User: What is the target, and where on it does the binder sit?

Advisor: It is a bacterial protein with a type-2 cupin domain. The site is made up of beta strands and their neighbouring loops.

User: The target sequence is: MEPVNIENLKQFSKEGFRPNIIYMGTRFKIPLICMEDGQFIPPHPSAAGIFYVVEGTAEFTIVGEVKEVGAGSIVIASHGTERGIKAKGRLVVIAFHIT

The starting nanobody is: QVQLQESGGGLVQAGGSLRLSCAASGSTFRIIIMGWYRQAPGKEREFVAGISKEGYTGYADSVKGRFTISRDNAKNTVYLQMNSLKPEDTAVYYCAVTIPYSDEDYALGLGFNIYWGQGTQVTVSS

Here is the predicted structure of the unmutated complex.
């Protein structure tokens, strides 16, 4: 697989949230999540996830606890724990979901 | 198929209040977010407010503290209480529902569709 430059894969829409999928495999998946201000993914249980904030500010909700994080931050959610993401301004997050 | 019916728009003086309602019908079991977007003439449609089934909310900064979103899950209905209205709030307000592409996509955060109502006009006069 060739190296991927995420700058060419950033996609924003005010009309809908659609991650660009960098990798979809059997052991892990890598979505590139681009959100406009105020867009959010409500807290929900999911696979173990590692989230790196590439750009902007995110409000993560992990098991009911809210944390605001900026670019350069890593957030980890264990398998089955509830997690949510809310954009504060434009947000770019790369996620690594471990299946 | 999801069908959306907005109501509650109209003309109001600055400083006044309006309450918008939107009822969803059809295949509603997969709706994860109900909310409102708005579009002023010559501008792009923008997010206003959203609420999940569990009651988690998001607001645009421009309406925070003035608008309150609420949801009646039994009726599949979302409400937007708009207080302290300003001329800048003048727009067509669209009810919106967010439905994941599939249950797997929702669980992995991989994608959502937004389905739109026909819109209701809100006009705030000086």
């Amino acid at each position: 697989m060739e190296p991927v430059n995420i700058e060419n894969l950033k996609q924003f829409s005010k009309e809908g949230f659609r991650p660009n999928i960098i990798y979809m495999g059997t052991r892990f998946k890598i979505p590139l999540i681009c959100m406009e201000d105020g867009q959010f993914i409500p807290p929900h249980p999911s696979a173990a996830g590692i989230f790196y904030v590439v750009e902007g500010t995110a409000e993560f909700t992990i098991v009911g606890e809210v944390k605001e994080v900026g670019a350069g931050s890593i957030v980890i959610a264990s398998h089955g724990t509830e997690r949510g993401i809310k954009a504060k301004g434009r947000l770019v997050v790369i996620a690594f979901h471990i299946t | 198929q999801v069908q959306l019916q907005e109501s509650g728009g109209g003309l109001v003086q600055a400083g006044g209040s309006l309450r918008l309602s939107c009822a969803a019908s059809g295949s509603t079991f997969r709706i994860i977010i109900m909310g409102w977007y708005r579009q002023a003439p010559g501008k792009e449609r923008e997010f206003v407010a959203g609420i999940s089934k569990e009651g988690y909310t998001g607001y645009a900064d421009s309406v925070k503290g003035r608008f309150t979103i609420s949801r009646d899950n039994a009726k599949n209905t979302v409400y937007l209480q708009m207080n302290s209205l300003k001329p800048e709030d003048t727009a067509v307000y669209y009810c919106a529902v967010t439905i994941p592409y599939s249950d797997e996509d929702y669980a992995l955060g991989l994608g959502f569709n937004i389905y739109w109502g026909q819109g209701t006009q809100v006009t705030v006069s000086s």

How should I read the positions and outcomes?

Advisor: Numbering runs sequentially along each chain, with no antibody scheme, and edits are always in the binder. Every structure and binding effect here is a computed estimate, and none is a measurement. Each variant is compared with the parent sequence, the best design so far.

User: What does Y56F+I114V do?

Advisor: Y56 is in CDR2 and I114 in CDR3. The starting design has no reliable pose, so neither has known contacts. The pair, which removes a hydroxyl and a methylene, is predicted to diminish binding. The pose stays uncertain, and the parent sequence stands.

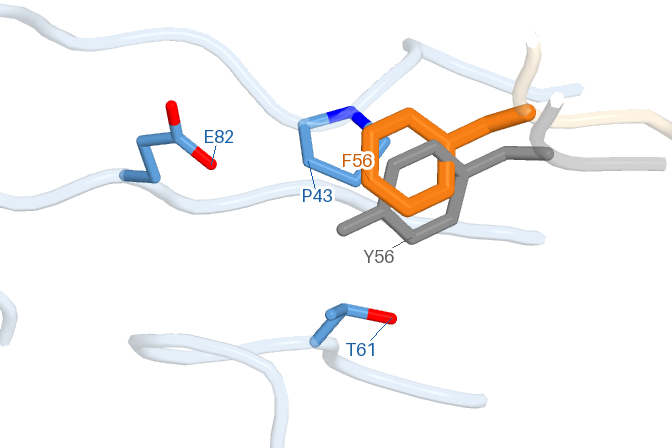
Y56F near target P43, T61 and E82, with the old side chain gray, the new one orange and target residues blue. The close-ups each come from a single predicted structure, whose polar contacts are dashed; the text follows the consensus of the predictions, so the two can differ.

User: And I33L+Y56F?

Advisor: This combines a CDR1 edit with the same hydroxyl removal, again without known contacts. It too is predicted to diminish binding. Both variants share Y56F, but neither isolates it or yields a dependable pose.

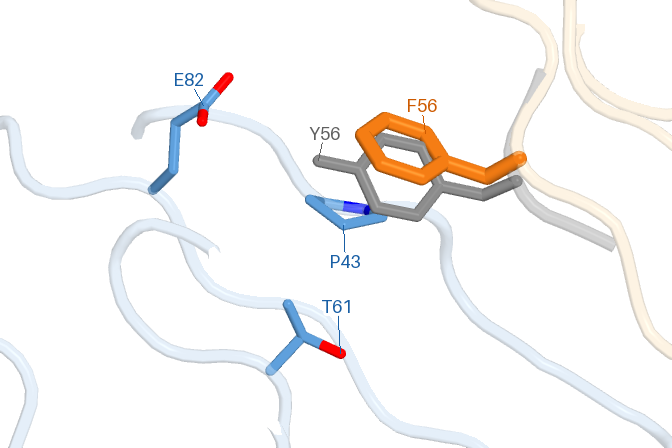
Y56F with target P43, T61 and E82.

User: How about G58Y+N113R?

Advisor: A CDR2 glycine gains a ring and a CDR3 asparagine becomes positively charged; neither has established partners. Binding is predicted to diminish, with no trustworthy pose to explain why.

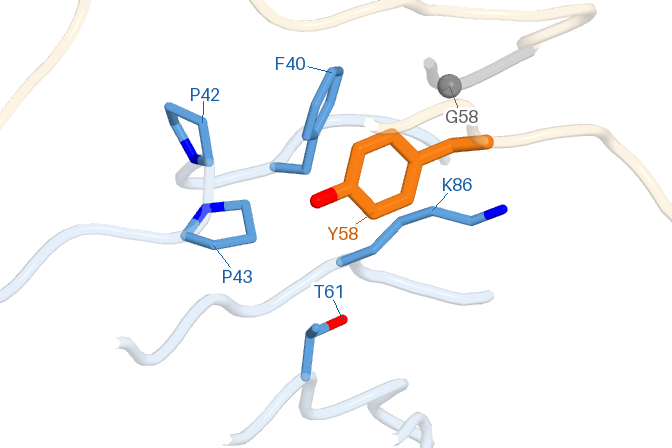
G58Y with target F40, P42, P43, T61 and K86.

User: What about G50K+Y106W?

Advisor: These enlarge side chains in CDR2 and CDR3, at positions with unknown contacts. Together they are predicted to diminish binding, and the interface remains unresolved.

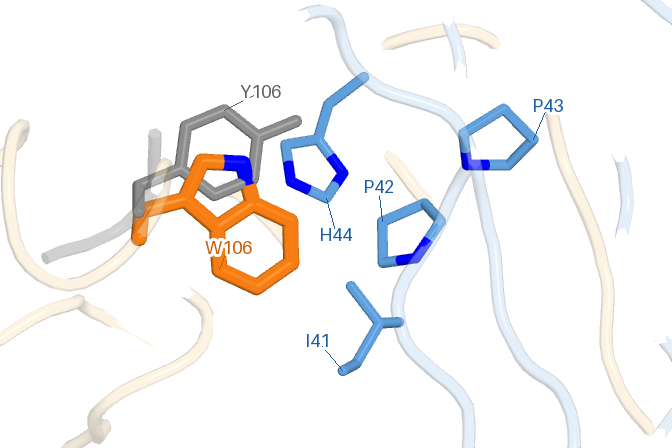
Y106W with target I41, P42, P43 and H44.

User: And I51P+Y106F?

Advisor: Neither CDR2's I51 nor Y106 has defined partners. This variant is predicted to diminish binding. Proline might disturb the CDR2 backbone, but there is no firm pose to support that.

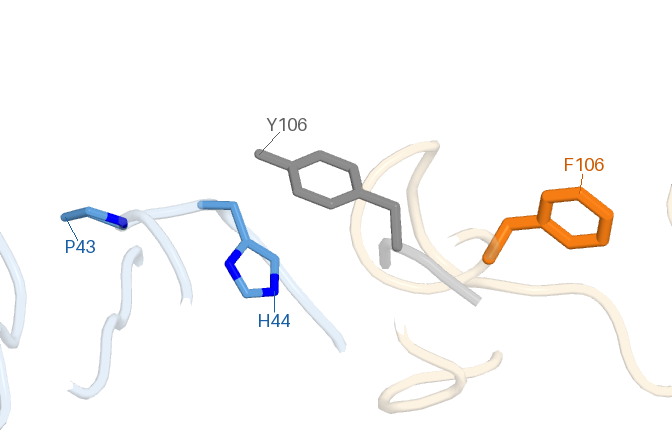
Y106F with target P43 and H44.

User: What happens with L108G+L110F?

Advisor: Of two CDR3 leucines with unknown contacts, one loses its side chain and the other becomes aromatic. The combination is predicted to diminish binding and still cannot be placed reliably.

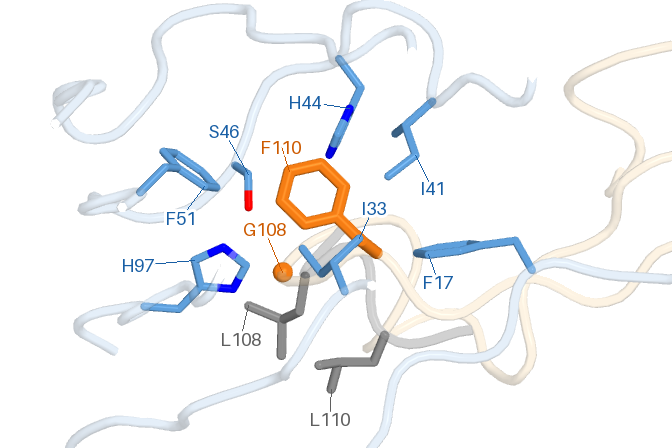
L108G+L110F with target F17, I33, I41, H44, S46, F51 and H97.

User: What about G109L+N113D?

Advisor: Both positions are in CDR3, without known partners. The pair is predicted to boost binding and becomes the parent sequence. A credible pose appears, with L109 against target I33, I41 and H97, while D113 makes no consistent contact. Leucine plausibly fills a hydrophobic recess that glycine cannot, though D113 may also contribute.

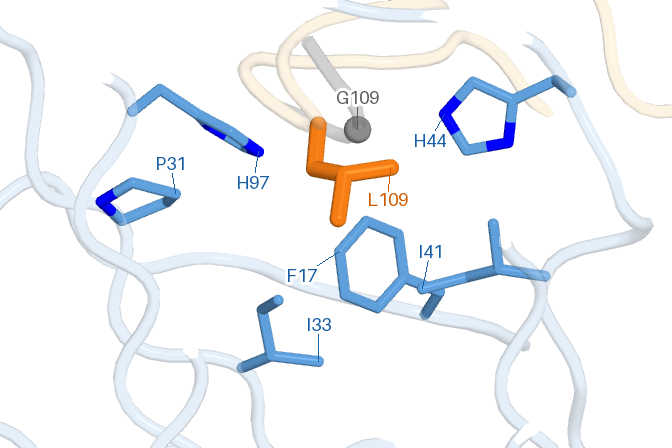
G109L with target F17, P31, I33, I41, H44 and H97.

User: And G50N+A107S?

Advisor: G50 grazes target F40, and the backbone of CDR3's A107 hydrogen-bonds to target H44 and S46. These edits are predicted to diminish binding. N50 only brushes target F40 and P42, and S107 bonds to S46 alone. The pose shifts: binder L108 picks up target H44, but binder I33, F47 and Y106 lose their packing on target F40, G38 and H44, respectively. That rearrangement may cost more than it gains.

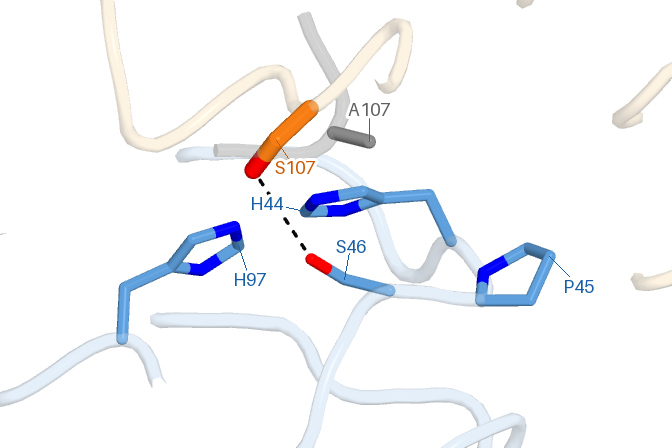
A107S with target H44, P45, S46 and H97.

User: How does Y56D+A107L fare?

Advisor: Y56 lies against target F40, P42, P43 and K86, while A107 makes its two backbone bonds. The variant is predicted to diminish binding, and the pose becomes unreliable. A short, charged aspartate probably cannot cover that largely nonpolar patch, although L107 could share the blame.

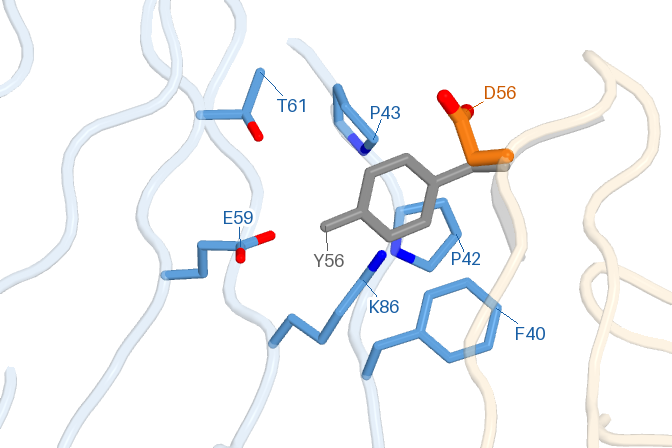
Y56D with target F40, P42, P43, E59, T61 and K86.

User: What about G50K+L108F?

Advisor: G50 just reaches target F40. L108 nestles against target K29, H97 and T99, and its backbone bonds to H97. This pair is predicted to diminish binding sharply, leaving no dependable pose. Either larger side chain might crowd the interface.

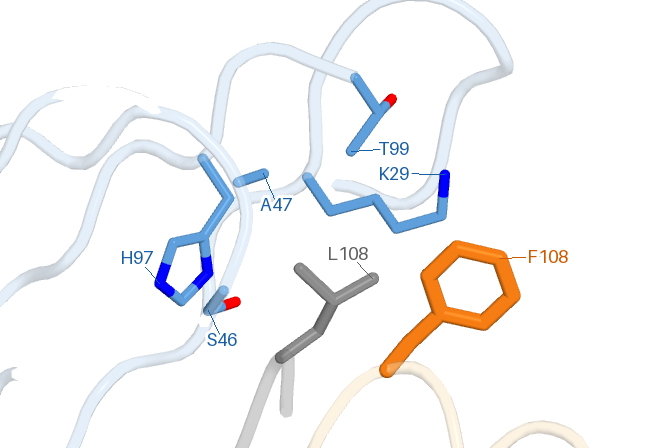
L108F, laid onto the earlier design's pose, with target K29, S46, A47, H97 and T99.

User: And F29S+G58N?

Advisor: F29, in CDR1, has no lasting target contact, and G58 skims target G38, F40 and K86. The edits are predicted to boost binding, so both enter the parent sequence. S29 stays uninvolved, while N58 hydrogen-bonds to the target's G38 backbone and rests on F40 and K86. Its small amide seems suited to this exposed backbone, though its effect is not isolated. Binder Y56 also gains a bond to target T61, and I114 packs against target E15. Less favorably, binder L110 leaves target I21, and binder K64 nears the like-charged target K88.

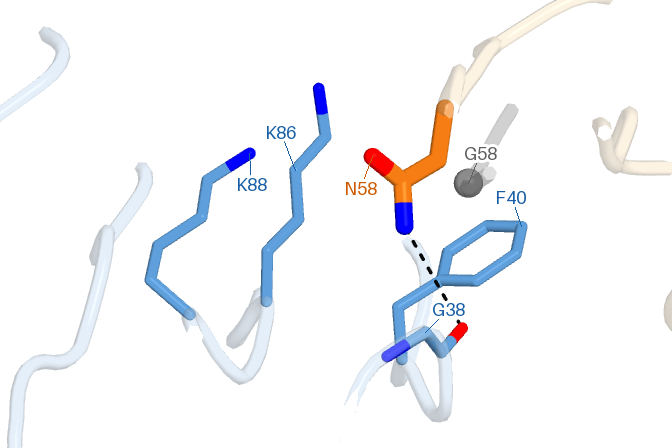
G58N with target G38, F40, K86 and K88.

User: What does Y56Q+G111V do?

Advisor: Y56 covers target F40, P42, P43 and K86 and bonds to T61; G111, in CDR3, lightly touches target F17 and P19. Binding is predicted to diminish greatly. Q56 retains only target P43, and V111 meets target R18. Losing tyrosine's broad ring and its hydrogen bond is a likely cost, and valine may also constrain the loop.

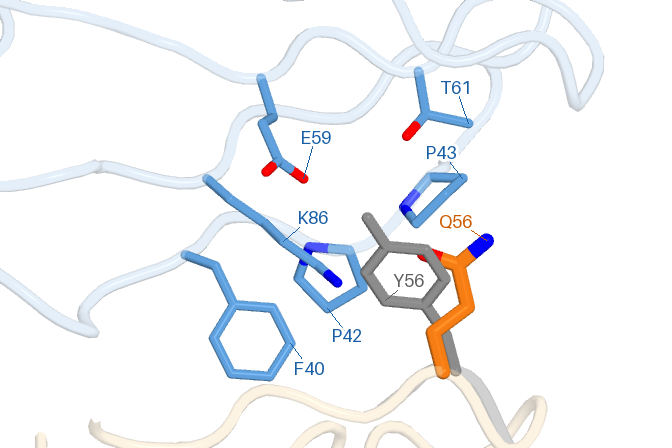
Y56Q with target F40, P42, P43, E59, T61 and K86.

User: How about I51W+G111I?

Advisor: I51 has only glancing contact with target F40, as G111 does with target F17 and P19. This variant is predicted to diminish binding steeply, and no reliable pose survives. Both branched replacements for G111 appear in large losses, suggesting a need for glycine's size or flexibility, but each comes with another substantial edit.

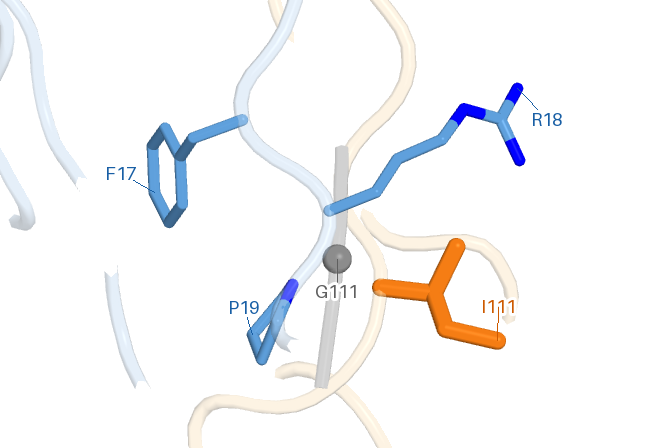
G111I with target F17, R18 and P19.

User: And Y101E+I114H?

Advisor: Y101, in CDR3, brushes target F17 and R18. I114 sits against target E15 and G16, with a backbone-to-backbone bond to E15. The pair is predicted to boost binding strongly and is carried forward. E101 has no steady partner, whereas H114 lies along target E15, G16 and F17 and bonds to the F17 backbone. Histidine plausibly suits this loop because its ring can both pack and hydrogen-bond, though E101 may matter too.

Binder E44, L110 and F112 gain packing on target K14, I21 and P19, respectively. The gain comes despite losing binder F112's backbone bond to target F17 and binder D113's salt bridge to target R18.

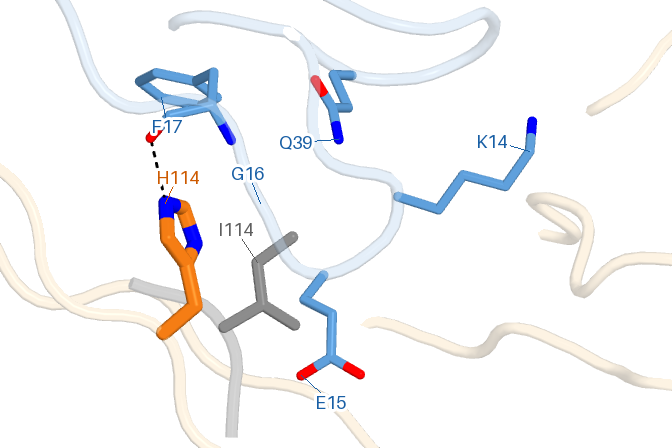
I114H with target K14, E15, G16, F17 and Q39.

User: What about A107Q+L109M?

Advisor: A107 bonds through its backbone to target H44 and S46, and L109 contacts target I33, I41 and H97. These edits are predicted to boost binding, giving a new parent sequence. Q107 keeps the same bonds, while M109 adds target F51, R83 and I85 to leucine's partners. Binder E44 loses its packing on target K14. Flexible methionine probably reaches further into the recess, although the two edits are not separated.

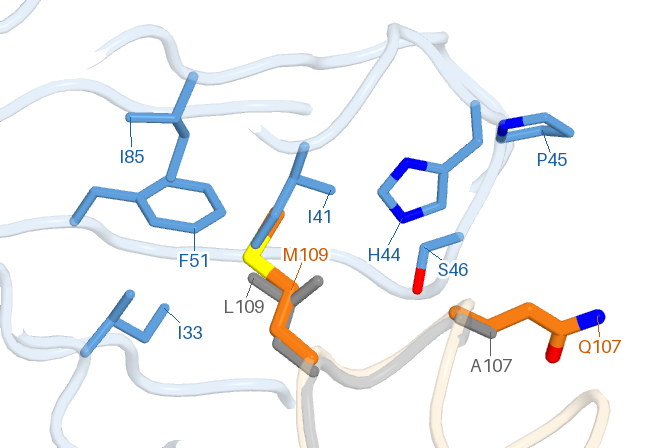
A107Q+L109M with target I33, I41, H44, P45, S46, F51 and I85.

User: And L110F+F112Y?

Advisor: In CDR3, L110 rests on target I21, M24 and P31, and F112 on target F17 and P19. The combination is predicted to diminish binding markedly. F110 adds target K29; Y112 trades target P19 for I41 and gains a backbone bond to F17. Binder E101 and D113 form salt bridges with target R18. However, binder L108 loses its packing on target H97 and T99, and H114 its packing on target F17. The bulkier residues may displace well-fitted neighbours, outweighing the new contacts.

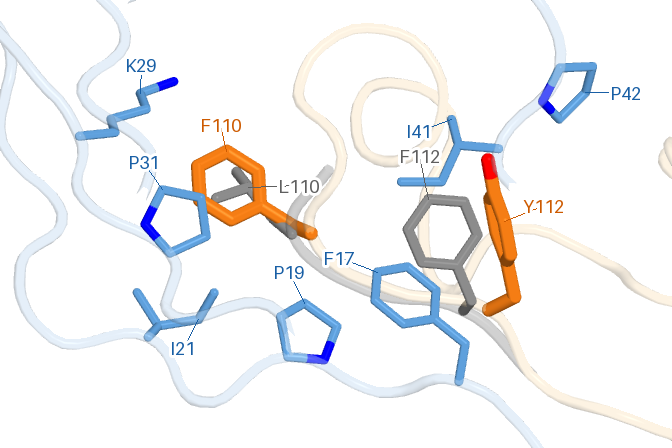
L110F+F112Y with target F17, P19, I21, K29, P31, I41 and P42.

User: What happens with Q107A+H114I?

Advisor: Q107 bonds through its backbone to target H44 and S46, while H114 spans target E15 to F17. Restoring both starting residues is predicted to diminish binding. A107 keeps the same bonds, but I114 loses target F17 and regains its backbone bond to E15. Despite some gains elsewhere, binder R45, M109 and L110 lose contacts with target E15, H97 and I21, respectively. This supports a role for histidine without isolating it.

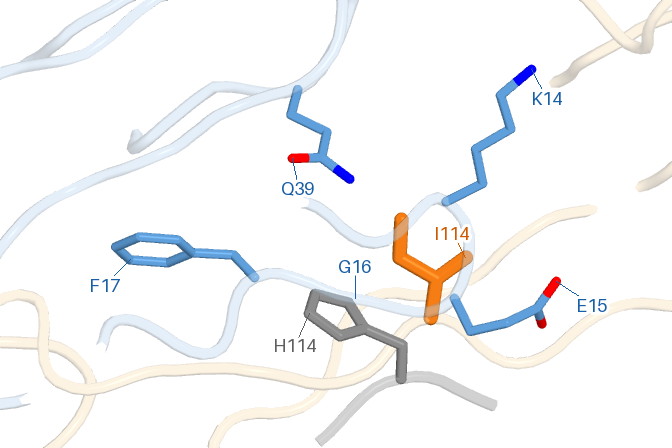
H114I with target K14, E15, G16, F17 and Q39.

User: Which design is best overall?

Advisor: The one carrying F29S+G58N+Y101E+A107Q+G109M+N113D+I114H. It has a confidently modelled interface and is predicted to bind far better than the start.

Its sequence is: QVQLQESGGGLVQAGGSLRLSCAASGSTSRIIIMGWYRQAPGKEREFVAGISKEGYTNYADSVKGRFTISRDNAKNTVYLQMNSLKPEDTAVYYCAVTIPESDEDYQLMLGFDHYWGQGTQVTVSS

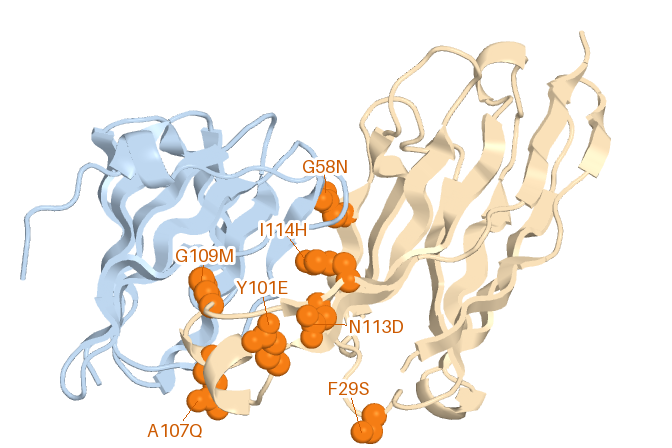
The final complex, with the target pale blue, the binder pale orange and side chains that differ from the start as orange spheres.

User: What does this target want from a binder?

Advisor: The predictions favor a CDR3 that combines backbone bonding with fitted hydrophobic side chains. Binder positions 106 to 108 supply backbone bonds to target H44, S46 and H97. Position 109 suits a flexible nonpolar residue, preferably methionine, reaching target I33, I41, F51 and I85. Leucines at 108 and 110 and phenylalanine at 112 pack around it, and histidine at 114 offers packing and a hydrogen bond to the target's E15 to F17 loop.

In CDR2, they favor tyrosine at 56 and asparagine at 58, around target F40 and K86. Framework E44 and R45 form salt bridges with target K14 and E15, and binder W116 also bonds to E15.

Since edits come in pairs, the cautions are tentative. The predictions argue against larger residues at binder positions 50 and 111, aromatic replacements at 108 and 110, and giving up tyrosine at 56. Extra contacts appear to be a poor trade when they displace the packing already there.